Designing a minibinder against flagellar FliJ

A glutamine projects from one of the target's helices, a polar side chain among leucine, isoleucine and alanine neighbours. It belongs to the flagellar protein FliJ from Verrucomicrobiota, and the site around it runs along helical surface to a loop bearing a phenylalanine.

Here is the target: MQSILRLREAAQEKALEQYGLSVRQRKAAEEHLRLKEAKIVEIEGAIRDTRSFLFDPQTQMAYSYGLIGAQADSDLAQAQVLQAKQEEQKAFNAFLEKKKEVDVFEKLRKRQVAEHFQESIKSEQKEAEDTFNARRK

We start from this 83-residue minibinder: SDANEAAAEIMDELYDFIQRVLAAQAEGRRIDIDAVRRQLDRLQARLERVAALNAGSPRNLLGKLAELNREWNEAFIEQLRRQ

This is the structural model for those sequences.
């Protein structure tokens, strides 16, 4: 009985740890996205700082690949944030389920303890009554 | 990812085309500016279609590339007119 509760509490603790890891992973993904977005701003600034519409194909191709690459990096980082958020939600839900299992089991244990206490009191009362009655007789 | 790869492919084709036009000009050959514009317009239309597939992206960088490329195409045509 007590060892089963300890096993369920250990599972709850492990689920809480997994949730904490998922929160850290989501935050790391969000920081990675912010860095990719900062690079985009940097590239846009460089393009704006170019004051000439004079045609220079090598420079224009470099900007083109920069924008395409930045788009690809941002798309991937955004997908990683979404995935990390989904894993965080799954880990949180798993923790809640383990917590509910512990709570239910604890309520059952408390009821069993209370029932044994009441039976012990009734048994002591009966024994005292039996002892009293035997002495009259 | 598919839109980004398609955009890169289009820009490769554009670069190759521009280099061929510039090489022909460097060799002294007469450039058919109307034909150049028609090819640039075809590549621009392809780029715009690819950018439209990515319009839901938060930054819409392919849309920005398409707008910038339109400006670059006009600058190239003006350069060719000045010979």
């Amino acid at each position: 009985m007590q060892s089963i509760l300890r096993l369920r509490e250990a599972a709850q603790e492990k689920a809480l740890e997994q949730y904490g890891l998922s929160v850290r992973q989501r935050k790391a993904a969000e920081e990675h996205l912010r860095l990719k977005e900062a690079k985009i701003v940097e590239i846009e600034g460089a393009i704006r700082d170019t004051r000439s519409f004079l045609f220079d194909p090598q420079t224009q191709m470099a900007y083109s690949y920069g924008l395409i690459g930045a788009q690809a990096d941002s798309d991937l980082a955004q997908a990683q944030v979404l995935q990390a958020k989904q894993e965080e939600q799954k880990a949180f839900n798993a923790f809640l389920e383990k917590k509910k299992e512990v709570d239910v089991f604890e309520k059952l244990r408390k009821r069993q303890v209370a029932e044994h206490f009441q039976e012990s009191i009734k048994s002591e009362q009966k024994e005292a009554e039996d002892t009293f009655n035997a002495r009259r007789k | 990812s598919d839109a980004n790869e398609a955009a890169a492919e289009i820009m490769d084709e554009l670069y190759d085309f521009i280099q061929r036009v510039l090489a022909a000009q460097a060799e002294g050959r007469r450039i058919d500016i109307d034909a150049v514009r028609r090819q640039l317009d075809r590549l621009q239309a392809r780029l715009e279609r690819v950018a439209a597939l990515n319009a839901g992206s938060p930054r819409n960088l392919l849309g920005k590339l398409a707008e910038l490329n339109r400006e670059w195409n006009e600058a190239f045509i003006e350069q060719l007119r000045r010979q």

Structures and outcomes alike are computed: a prediction, not an assay, decides how each variant fares. Every change is made in the binder, and each variant is compared with the best design so far, the parent sequence.

We begin with Y15N, which leaves predicted binding about the same. The tyrosine, in the binder's first helix, lies against the target's P57 and M61, while asparagine reaches only M61. The ring's extra reach seems dispensable here, but with nothing gained, we keep the tyrosine.

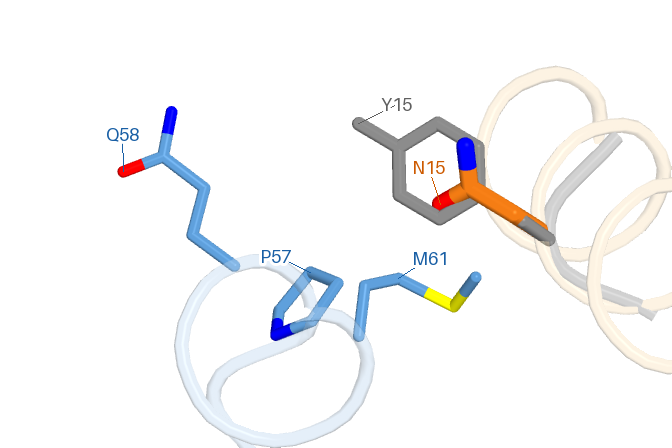
Y15N is shown with the old side chain in gray, the new one in orange, and target residues P57, Q58 and M61 in blue. Each close-up shows one of several predicted models, with close polar atoms joined by dashes; the text follows the consensus of the predictions, so the two can differ.

L65Q is predicted to weaken binding greatly. This leucine in the binder's third helix nestles against the target's S64, L67 and I68, and with glutamine there, the binder can no longer be placed reliably. A polar amide probably pays heavily for leaving water to sit on such a greasy patch. The leucine stays.

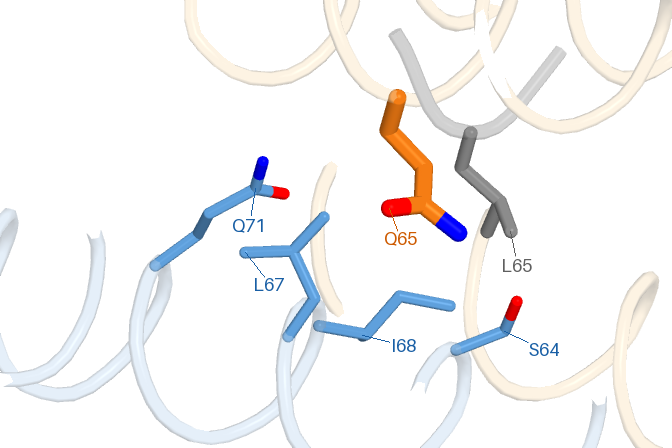
L65Q is shown with target residues S64, L67, I68 and Q71.

The variant L61V/F76Y, with both changes in the third helix, ranks lower and is set aside. Valine still touches the target's I40 and Q71 and trades A70 for L67, but the backbone hydrogen bond to Q71 disappears. Tyrosine only grazes the target's F55, where phenylalanine rested against it. Either loss could matter, and we cannot separate them.

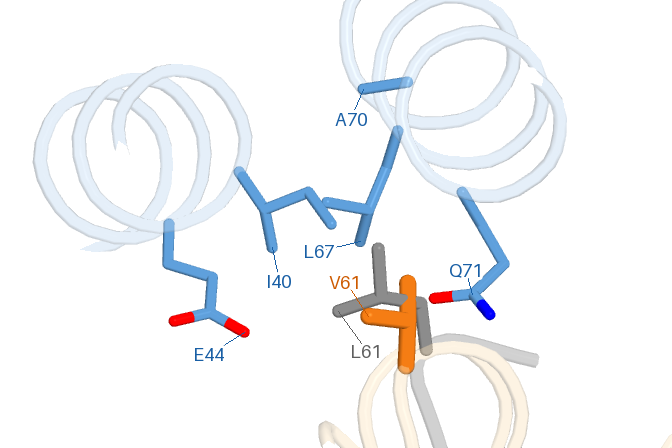
L61V appears among target residues I40, E44, L67, A70 and Q71.

L61R is predicted to impair binding. Arginine keeps the contact with the target's I40 and the backbone bond to Q71, and even adds a salt bridge to E44. However, leucine's packing against the target's A70 and Q71 goes, and farther off, the binder's M11 and I18 let go of the target's S64 and F55. A long, charged side chain may seat the binder less well, so we leave it behind.

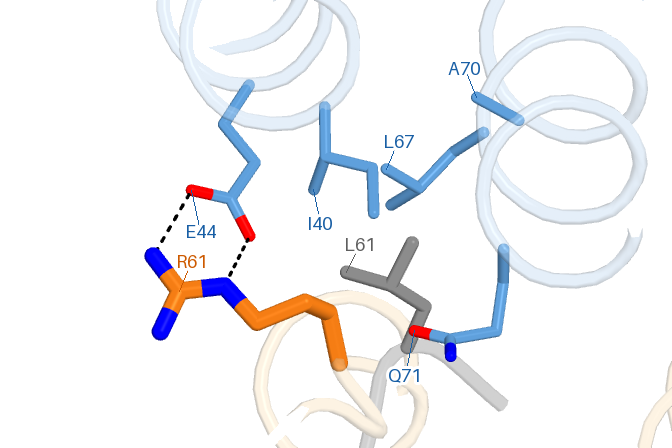
L61R appears among target residues I40, E44, L67, A70 and Q71.

With A8K, the ranking hardly moves. Alanine in the first helix only brushes the target's Y65 and I68, whereas lysine is long enough to lie against that tyrosine. An added contact need not bring an advantage, and the parent sequence stands.

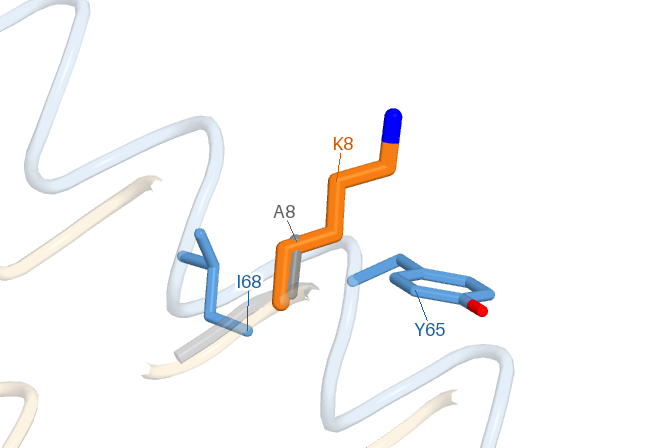
A8K is drawn beside target residues Y65 and I68.

L61A is predicted to strengthen binding. Alanine retains the target's I40 and Q71, backbone hydrogen bond included, and touches L67 in place of A70. Elsewhere, the binder's N4 gains a hydrogen bond to the target's D75 and the binder's L62 meets the target's I68, although the binder's S57 loses its bond to the target's Q71. A methyl group plausibly lets the helix settle more comfortably. This becomes the parent sequence.

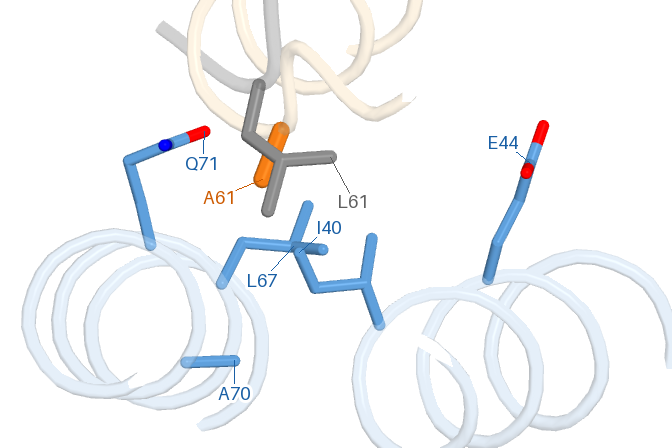
L61A is shown with target residues I40, E44, L67, A70 and Q71.

Y15K/L62F is predicted to bind more weakly. In this parent sequence the tyrosine covers the target's P57, Q58 and M61, and lysine keeps only M61. In the third helix, phenylalanine preserves leucine's contact with the target's Q71 but gives up I68. The earlier tolerance of Y15N casts some suspicion on L62F, but neither change is tested alone, and neither is kept.

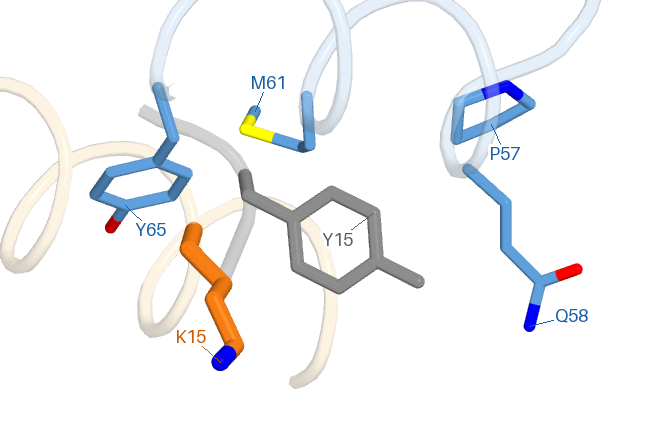
Y15K is drawn beside target residues P57, Q58, M61 and Y65.

R59Q ranks higher. From the loop before the binder's third helix, arginine touches only the target's E37, while glutamine lies against E37, I40 and V41. A shorter, neutral side chain may suit this partly hydrophobic surface. Farther along, the target's R48 gains packing from the binder's L68 and a salt bridge with the binder's E71, though the binder's E67 comes near the like charge of the target's E44. We carry R59Q forward.

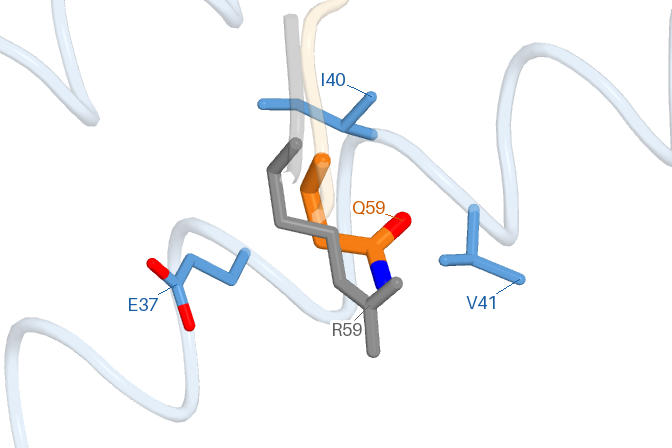
R59Q is shown with target residues E37, I40 and V41.

E71L makes no appreciable difference to predicted binding. The third-helix glutamate forms salt bridges with the target's R48 and R51, and leucine exchanges them for contact with F53. The binder's N54 and S57 also gain hydrogen bonds to the target's Q71. Gains and losses may cancel, and we retain the glutamate.

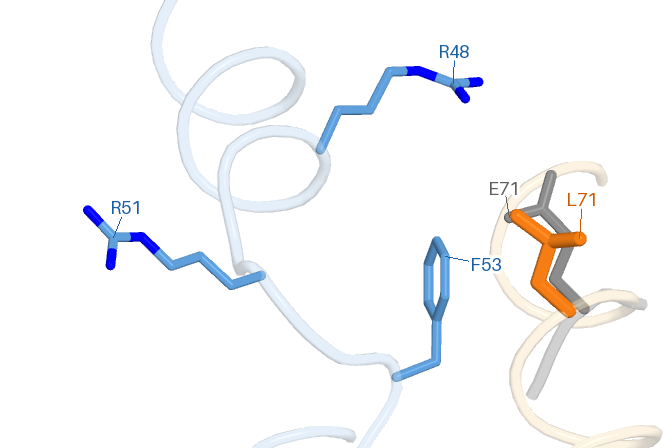
E71L appears beside target residues R48, R51 and F53.

L68I ranks level with the parent sequence and is not adopted. Leucine in the third helix touches the target's I47 and R48, and its isomer holds on to I47 alone. Preserving that hydrophobic contact appears to be enough.

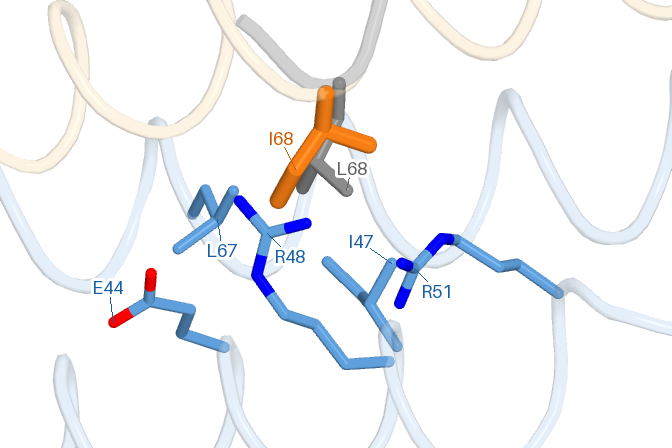
L68I is drawn among target residues E44, I47, R48, R51 and L67.

For M11P, predicted binding is essentially unchanged. Methionine in the first helix rests on the target's M61 and S64, while proline meets S64, Y65 and I68. Proline usually strains a helix because it lacks a backbone amide hydrogen, so perhaps the new contacts offset that cost. We stay with methionine.

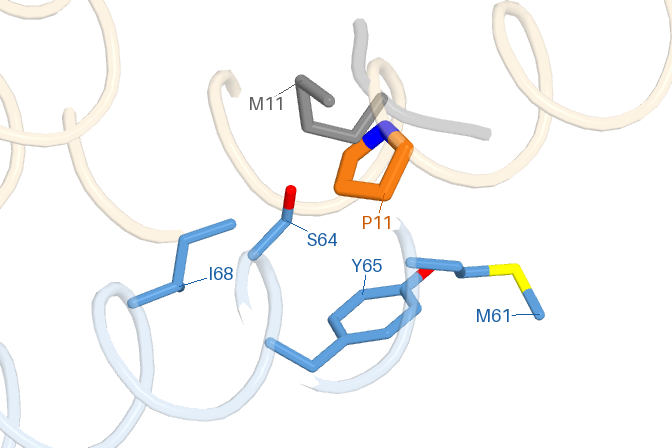
M11P is shown with target residues M61, S64, Y65 and I68.

A61L, which restores the starting residue, is predicted to destabilize the complex. Leucine again touches the target's A70 instead of L67. The binder's N4 loses its hydrogen bond to the target's D75, and the binder's Q59 slips off the target's E37 and V41. The comparison now agrees in both directions, suggesting that leucine's bulk interferes with contacts elsewhere. Alanine remains.

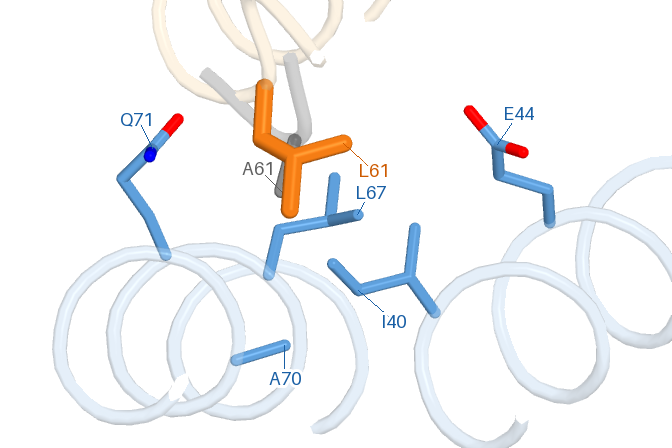
A61L appears among target residues I40, E44, L67, A70 and Q71.

A3L/Q59G is predicted to improve binding. Position 3, in the binder's first helix, makes no consistent contact with the target before or after. Glycine gives up most of glutamine's contact with the target's E37, I40 and V41, but the neighbouring binder residue P58 now reaches the target's L33 and makes a backbone hydrogen bond to Q71. The binder's L22 also meets the target's P57. Glycine may free the loop to adopt a better shape, although an indirect effect of A3L cannot be excluded. Both changes enter the parent sequence.

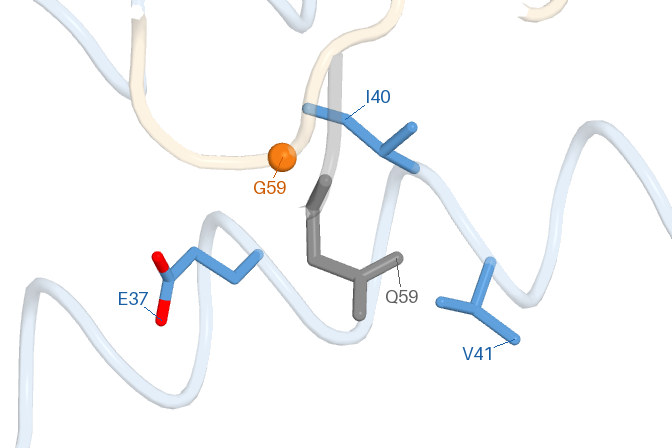
Q59G is drawn beside target residues E37, I40 and V41.

L22E neither raises nor lowers the ranking noticeably. The first-helix leucine leans on the target's P57, whereas glutamate merely skims F55 and P57. That contact seems peripheral, and the change is not taken up.

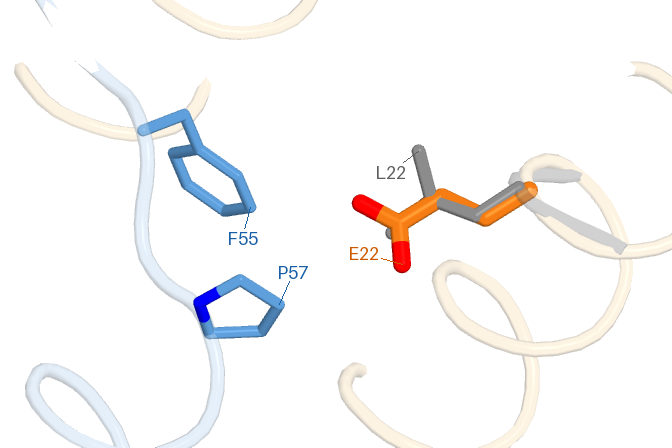
L22E is shown with target residues F55 and P57.

F76L is predicted to bind about as tightly as the parent sequence. Both side chains sit against the target's F55, though the binder's Q79 stops packing there in the variant. An aromatic ring seems optional if a hydrophobic contact survives. We continue with phenylalanine.

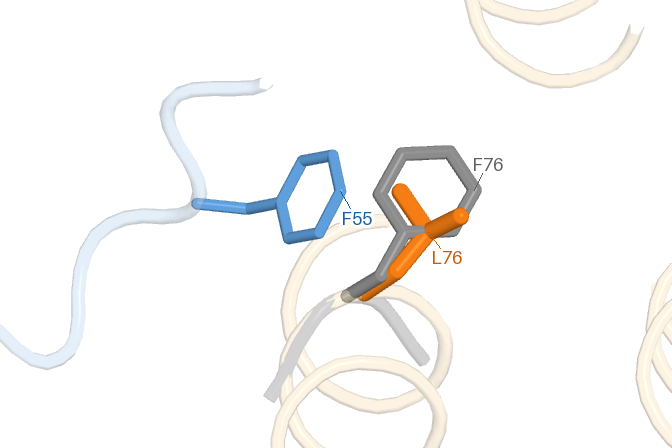
F76L appears next to target residue F55.

L14R leaves the ranking much as it is. Leucine in the first helix hardly reaches the target's Q60, and arginine hydrogen bonds to it. Meanwhile the binder's I18, F76 and Q79 each lose an interaction with the target's F55. This looks like an even trade, and the leucine stays.

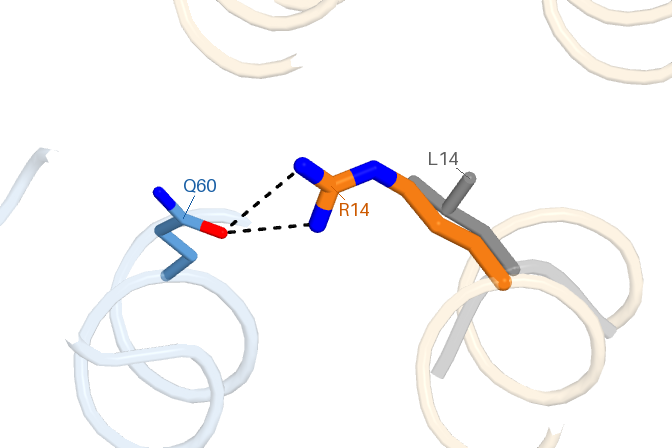
L14R is drawn next to target residue Q60.

R82H has little effect on predicted binding and is not kept. Near the end of the binder's third helix, neither arginine nor histidine makes lasting contact with the target, which probably explains the indifference.

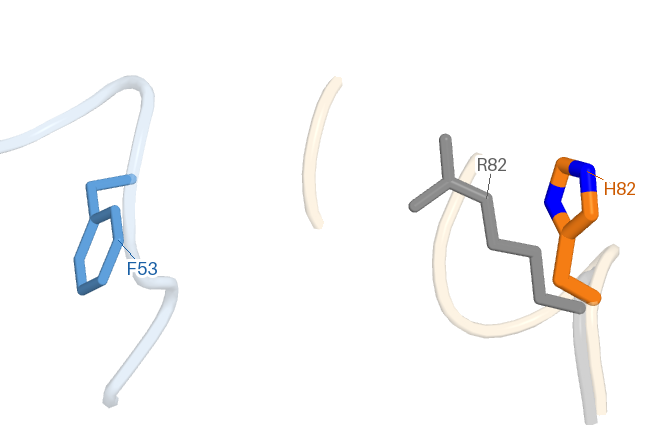
R82H is shown with target residue F53.

N60D ranks alongside the parent sequence. Asparagine and aspartate at this loop position both make only glancing contact with the target's Q71, so the added charge apparently has little to act on. We keep the asparagine.

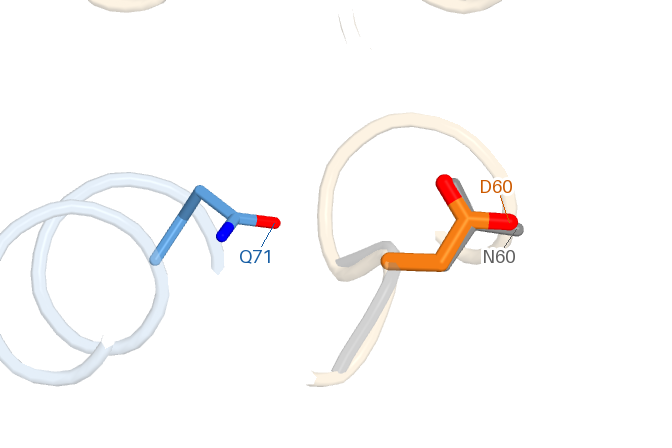
N60D appears beside target residue Q71.

The best design overall therefore carries A3L/R59G/L61A relative to the start. It ranks far higher than the starting design, and its interface is predicted with confidence.

Here is its sequence: SDLNEAAAEIMDELYDFIQRVLAAQAEGRRIDIDAVRRQLDRLQARLERVAALNAGSPGNALGKLAELNREWNEAFIEQLRRQ

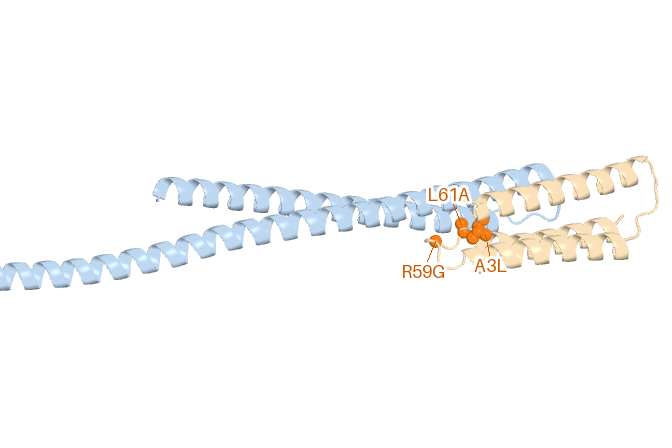
The whole final complex is shown with the target in pale blue, the binder in pale orange, and the side chains that differ from the start as orange spheres.

So what does this target want from a binder? The predictions favor a hydrophobic face on the third helix. The clearest case is the binder's L65, set against the target's S64, L67 and I68, where polar glutamine is the change most to be avoided. Farther along, leucine or isoleucine at binder position 68 serves the target's I47, and phenylalanine or leucine at binder position 76 serves the target's F55. The binder's W72 covers the target's I47, Q60 and Y63, and the binder's K64 pairs with the target's E44, though no variant tests either.

Around the target's Q71, the predictions favor small side chains and backbone hydrogen bonds. At binder position 61, alanine is preferred to leucine, and leucine to arginine, while valine appears only in a pair that ranks lower. At binder position 59, glutamine is preferred to arginine, and glycine does better still in the company of A3L.

The first helix completes the modelled interface, with the binder's N4 and D12 hydrogen bonding to the target's D75 and Y65, and the binder's M11 and Y15 covering the target's M61. This helix tolerates several single changes, although the pair Y15K/L62F is disfavored. Adding charge at binder positions 8, 14, 22 or 60 brings no predicted gain. What the predictions favor is an intact hydrophobic centre, with little bulk where the binder's loop turns into its third helix.